Single and paired replacements in a nanobody against FosB

The starting design was a 115-residue nanobody (VHH) modelled against the metallothiol transferase FosB of Staphylococcus epidermidis, with all three CDRs meeting a largely helical surface. Every structure and binding change described here came from computation, not experiment.

Target sequence: MIKGINHITYSVSNIAKSIEFYRDILGADILVEGETSAYFNLGGIWLALNEEKNIPRSEIKYSYTHIAFTISDNDFEDWYIWLKENEVNILEGRDRDIRDKKSIYFTDLDGHKLELHTGSLEDRLSYYKEAKPHMNFYI

Starting nanobody: QLQLVESGGGLVQAGGSMRLSCAASRNIFLLELGWHRQAPGKQRELVAKIAGRKINYADSVKGRFTISRDNTKNTVYLQMNSLKVEDTAVYYCAAWELGKKEYYWGQGTQVTVSS

Backbone model:
Amino acid sequence: MIKGINHITYSVSNIAKSIEFYRDILGADILVEGETSAYFNLGGIWLALNEEKNIPRSEIKYSYTHIAFTISDNDFEDWYIWLKENEVNILEGRDRDIRDKKSIYFTDLDGHKLELHTGSLEDRLSYYKEAKPHMNFYI
Amino acid sequence: QLQLVESGGGLVQAGGSMRLSCAASRNIFLLELGWHRQAPGKQRELVAKIAGRKINYADSVKGRFTISRDNTKNTVYLQMNSLKVEDTAVYYCAAWELGKKEYYWGQGTQVTVSS
């Protein structure tokens, strides 16, 4: 039985700069720091960074693949202004209904897509069951 | 509500060093944090502020003062080196919630620099 996410690993081009991003901008707690790696607790998830300097990275920007973290609705505006003031690359979001809840899409220094989201799966299911009855719901 | 409590002030000789601390009653991460000071007969002025990677200093303290924070202790610090008599003031910790547009102030701590 799979029991959950054990960790997430990102390949980064500069470990020192990526540590500053995750620690100082995203508020991750640093647990372990090596010469070319680091471990964080970020929102209860083990996030690992491994330095790989000279590899191609252009393809990462062409996919929707991302990790979403939960923030409270009350903190949304604070997070948005915080990310802007810290010159984070904030991406254009998709078209959203108010019932989609709120998101900020952005990247780290190497283009890994990240999301801060105010909703839950339960919020999405309640909305979709009313608005998109053509979908198949198994829950 | 955010409560801010300063400590570490007192009397110091010119050329000396002192570290001020400001303990917050809750998480300080998304906050712009700073130190202000008010000398007798003068208006309150910004000394230093920090928000994520961005740090700003008043020209009068650059190179002598360093602001830092410890998010795990909900504390912001002001390390003051090469102190001058003109640094004598009440030092106030401040926090700003950017999205909610709320300012919070500590009650202040006296710093007196003697010649």

Residues are numbered sequentially along each chain, not by an antibody scheme. In CDR1, Phe29 lay against the target's Asp24 to Gly27 stretch and, together with binder Leu30, covered target Trp79 and Trp82. In CDR2, Arg53 touched target Ile25 and hydrogen-bonded with Asn86, while binder Lys54 bonded to the backbone of target Glu85 and formed a salt bridge with Glu87. In CDR3, Leu98 rested on target Ile81. Target Asp78 took backbone hydrogen bonds from binder Gly99 and Lys100 and a salt bridge from the latter, but also faced the like charge of binder Glu97.

Round 1 put asparagine in place of binder Leu31, and predicted affinity stayed about level. Either side chain only grazed target Trp82, which suggested that this CDR1 position contributed little. Binder Lys100 lost its bonds to target Asp78 at no evident cost. The starting design remained the reference, the best design so far.

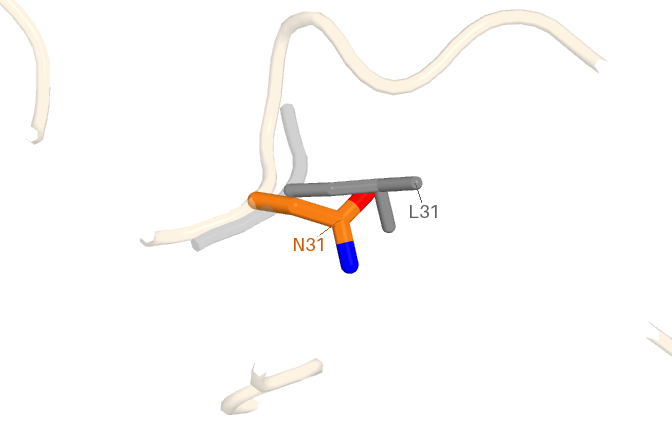
Asparagine in place of binder Leu31, with the old side chain gray and the new one orange; target residues, blue in close-ups, are too distant to appear here. The close-ups each come from a single predicted structure, whose polar contacts are dashed; some don't hold up in repeat predictions, and the text doesn't count them.

Round 2 combined aspartate in place of binder Gly52 with lysine in place of Gly99, and the design ranked far worse. Gly52 had lain just within reach of target Asp24, Trp82 and Asn86, and Gly99 had bonded to target Asp78. The variant could not be placed reliably. Crowding or repulsion near target Asp24 was plausible, but neither replacement could be blamed alone.

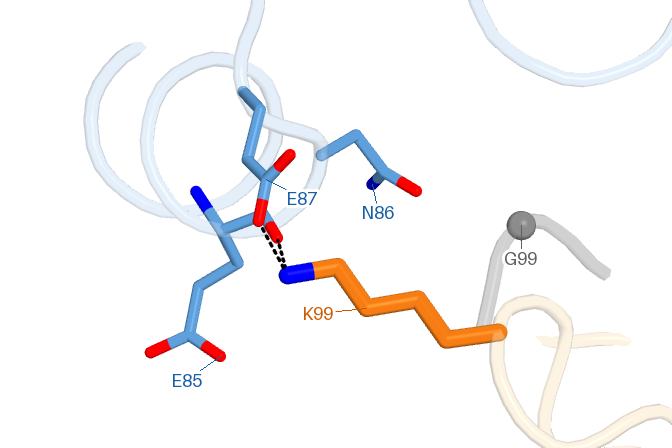
Lysine in place of binder Gly99, with the old binder laid onto the new pose, near target Glu85, Asn86 and Glu87.

With asparagine in place of binder Phe29 in round 3, predicted affinity fell. The pose was too uncertain for new contacts to be read. A small polar amide was probably a poor substitute for a ring that had nestled among target Ile25, Leu26, Trp79 and Trp82.

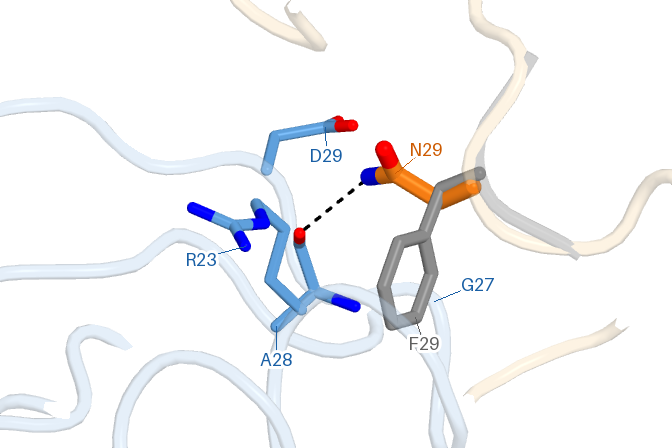
Asparagine in place of binder Phe29, with the old binder laid onto the new pose, near target Arg23, Gly27, Ala28 and Asp29.

Round 4 introduced alanine in place of binder Arg53 and valine in place of Glu97, and ranked slightly worse. Ala53 kept its backbone bond to target Asn86 but gave up arginine's other contacts. Valine removed the like charge beside target Asp78 without making a steady contact, and binder Gly99 and Lys100 let go of that aspartate. These losses may have outweighed the relief from repulsion.

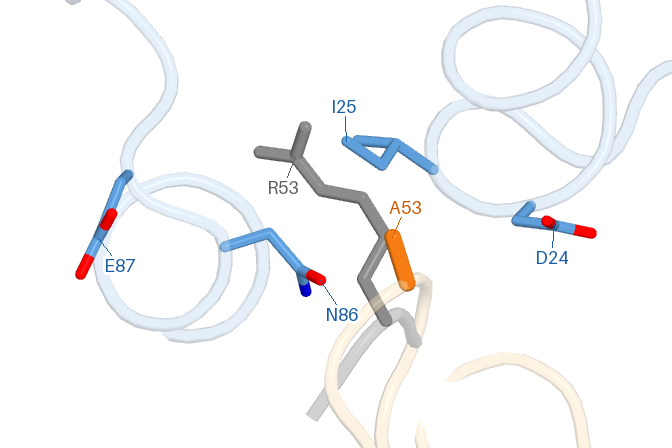
Alanine in place of binder Arg53, near target Asp24, Ile25, Asn86 and Glu87.

In round 5, alanine in place of binder Gly52 and tyrosine in place of Lys100 gave a design predicted to bind far worse. No trustworthy pose emerged. Tyrosine could not keep the salt bridge to target Asp78, but that bridge had vanished harmlessly in round 1. Suspicion therefore fell on the added methyl at position 52, although the bulky tyrosine could also have been responsible.

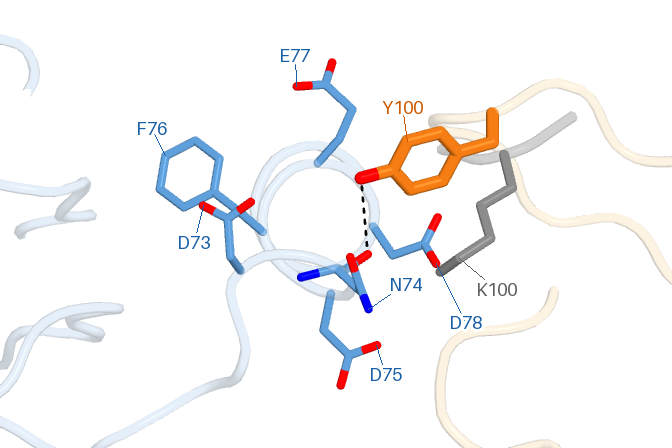
Tyrosine in place of binder Lys100, beside the target stretch from Asp73 to Asp78.

Round 6 put lysine in place of binder Glu97 and phenylalanine in place of Leu98, and predicted affinity rose sharply. Lys97 turned the charge conflict with target Asp78 into a salt bridge. Where leucine had reached only target Ile81, the broader ring spread across Ile81, Trp82 and Glu85. Both changes looked helpful, though their shares could not be separated, and the gain came despite binder Gly99 and Lys100 releasing target Asp78. This design became the reference.

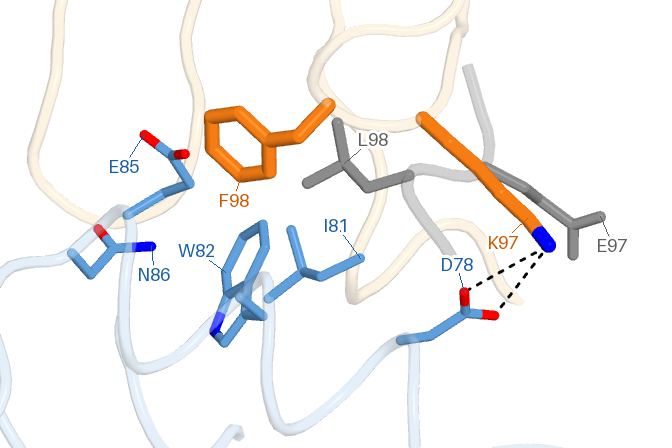
Lysine in place of binder Glu97 and phenylalanine in place of Leu98, with target Asp78, Ile81, Trp82, Glu85 and Asn86.

Round 7 tested alanine in place of binder Arg53 alone, and it ranked slightly better. Alanine preserved the contact with target Ile25 and the backbone bond to Asn86, and also met Glu20. Elsewhere, binder Thr72 came against target Asp29. The long arginine seemed dispensable, which hinted that valine had caused the dip in round 4, though the background differed. Ala53 was carried forward.

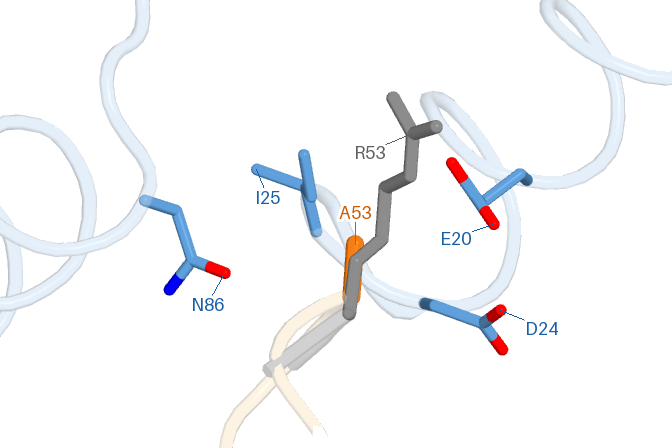
Alanine in place of binder Arg53, with target Glu20, Asp24, Ile25 and Asn86.

Round 8 paired tyrosine in place of binder Phe29 with lysine in place of Phe98, and predicted affinity fell steeply. Tyrosine hydrogen-bonded to the backbone of target Ile25, Leu26 and Gly27, and lysine formed a salt bridge with Glu85. However, both positions lost target Trp82, and binder Ala53 lost its contacts. The new polar bonds apparently could not repay the lost nonpolar packing, and the reference stood.

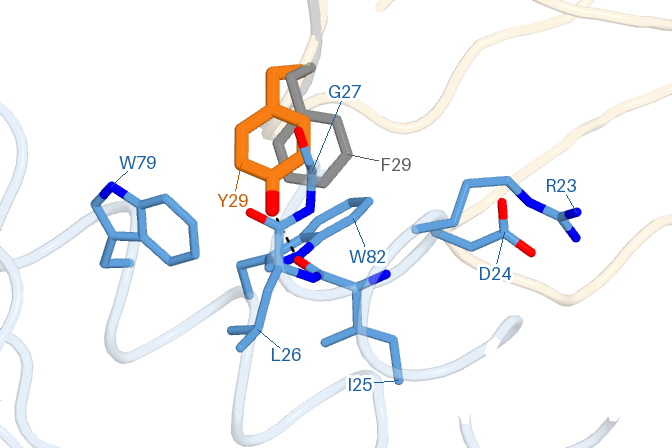
Tyrosine in place of binder Phe29, among target Arg23 to Gly27, Trp79 and Trp82.

Round 9, with methionine in place of binder Leu33 and serine in place of Gly99, was predicted to bind better. Gly99 had no steady contact in the reference, whereas serine touched target Glu77 and bonded to Asp78 through both backbone and hydroxyl. Binder Ala51 also settled against target Trp82, while the binder's Thr72 contact disappeared. Serine offered the more direct explanation, but Met33, despite making no steady target contact, might have adjusted the loops. Both replacements entered the reference.

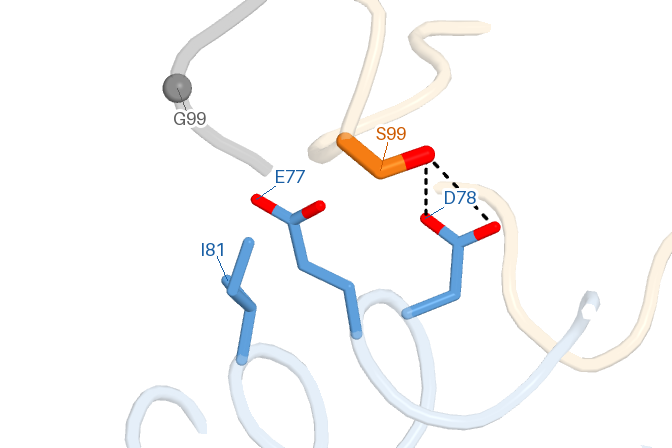
Serine in place of binder Gly99, with the old binder laid onto the new pose, near target Glu77, Asp78 and Ile81.

In round 10, tyrosine in place of binder Gly52 and threonine in place of Ala53 ranked far worse. Tyrosine pressed against target Asp24, Ile25, Trp82 and Asn86, but threonine only brushed Asn86. Binder Ala51 and Phe98 lost target Trp82, and binder Lys54 moved its salt bridge from target Glu87 to Glu85. The added bulk may have wedged the surfaces apart. Every design lacking Gly52 had fared badly, though each carried a second replacement.

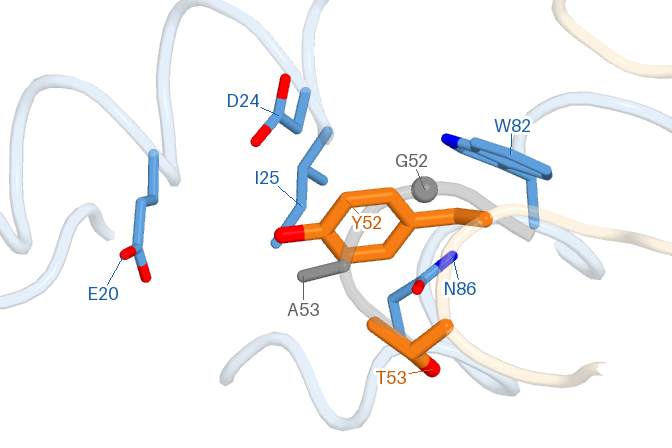
Tyrosine in place of binder Gly52 and threonine in place of Ala53, with target Glu20, Asp24, Ile25, Trp82 and Asn86.

Round 11 restored leucine in place of binder Phe98 and glycine in place of Ser99, and predicted affinity fell. Leucine reached target Trp82 and Glu85 but not Ile81, and glycine lost the hold on Glu77 and Asp78. Binder Ala51 also left target Trp82. The result was consistent with both the ring and the hydroxyl being useful, without isolating either.

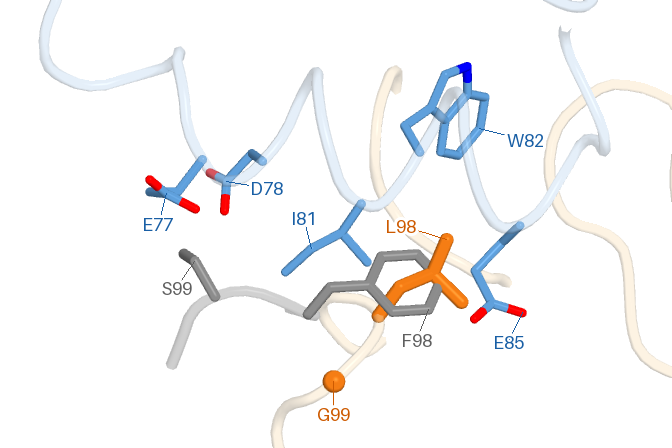
Leucine in place of binder Phe98 and glycine in place of Ser99, with target Glu77, Asp78, Ile81, Trp82 and Glu85.

Methionine in place of binder Phe29, in round 12, ranked slightly worse. It kept contact with target Ile25, Leu26, Gly27 and Trp82 but missed Asp24 and Trp79, and binder Ala53 and Ser99 lost their backbone bonds to the target. A flexible nonpolar chain seemed to fill this site nearly, but not quite, as well as the ring.

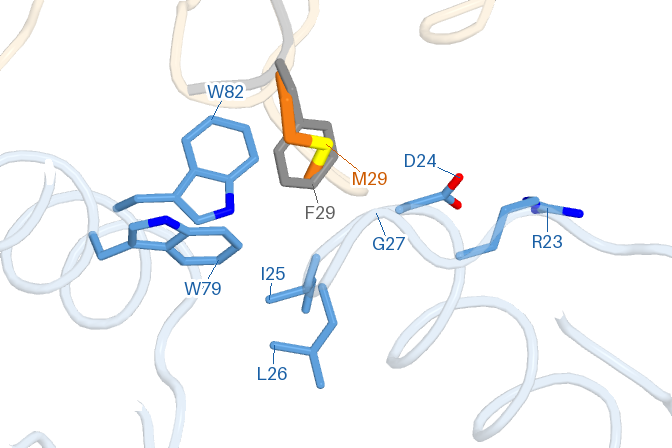
Methionine in place of binder Phe29, among target Arg23 to Gly27, Trp79 and Trp82.

Round 13 put leucine in place of binder Lys100 and left predicted affinity essentially unchanged. Neither residue held a steady contact, which probably explained the tolerance. Shifts elsewhere, including binder Phe98 leaving target Trp82, carried no clear penalty, so the contacts did not fully account for the ranking. The reference kept Lys100.

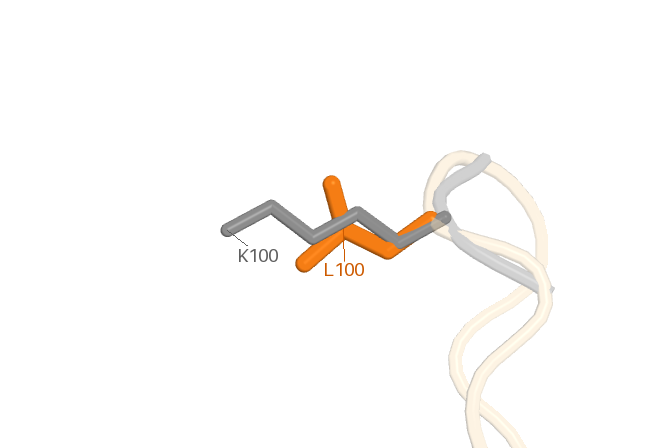
Leucine in place of binder Lys100, with no target residue near enough to be drawn.

Round 14 combined asparagine in place of binder Leu31 with leucine in place of Phe98, and the design was predicted to bind far worse. Position 31 lost its faint touch on target Trp82, and Leu98 kept target Ile81 and Trp82 but lost Glu85. Binder Ala51 and Ala53 lost their packing as well. Asn31 had been neutral in round 1, so losing the ring was a likely contributor, but the contacts did not explain why the fall exceeded that of round 11.

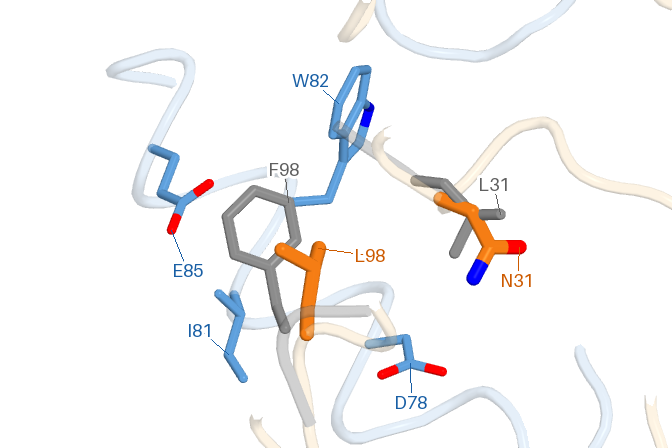
Asparagine in place of binder Leu31 and leucine in place of Phe98, with target Asp78, Ile81, Trp82 and Glu85.

The best design overall was the reference from round 9, carrying Met33, Ala53, Lys97, Phe98 and Ser99. It ranked far better than the start, and its interface was predicted with confidence.

Final nanobody: QLQLVESGGGLVQAGGSMRLSCAASRNIFLLEMGWHRQAPGKQRELVAKIAGAKINYADSVKGRFTISRDNTKNTVYLQMNSLKVEDTAVYYCAAWKFSKKEYYWGQGTQVTVSS

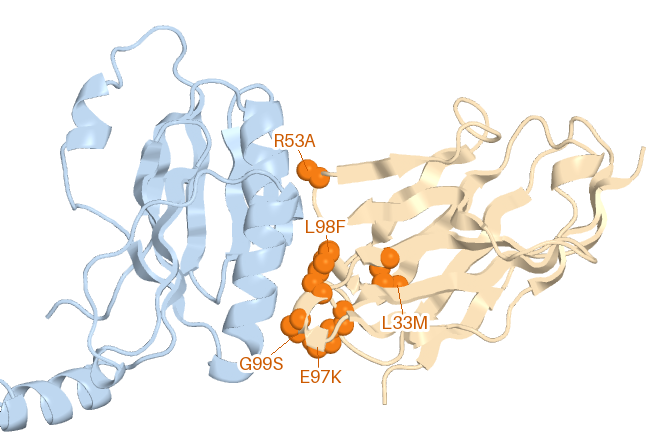
The whole final complex, with the target pale blue, the binder pale orange and the side chains that differ from the start as orange spheres.

Taken together, the predictions favored a binder that covered the target's nonpolar patch of Ile25, Leu26, Trp79, Ile81 and Trp82, using phenylalanine at binder positions 29 and 98 alongside Leu30, which was never varied. At the acidic rim, they favored a positive side chain at binder position 97 and a small hydrogen-bond donor at 99, both facing target Asp78, though each arrived with a second replacement. The unchanged binder Lys54 paired with target Glu87. The preferred CDR2 stayed compact, with glycine at 52 and, by a slight margin, alanine at 53, while binder positions 31 and 100 each tolerated the one replacement tested alone. The changes to avoid, by these predictions, were polar residues at binder positions 29 and 98, added bulk at 52, and a negative charge beside target Asp78.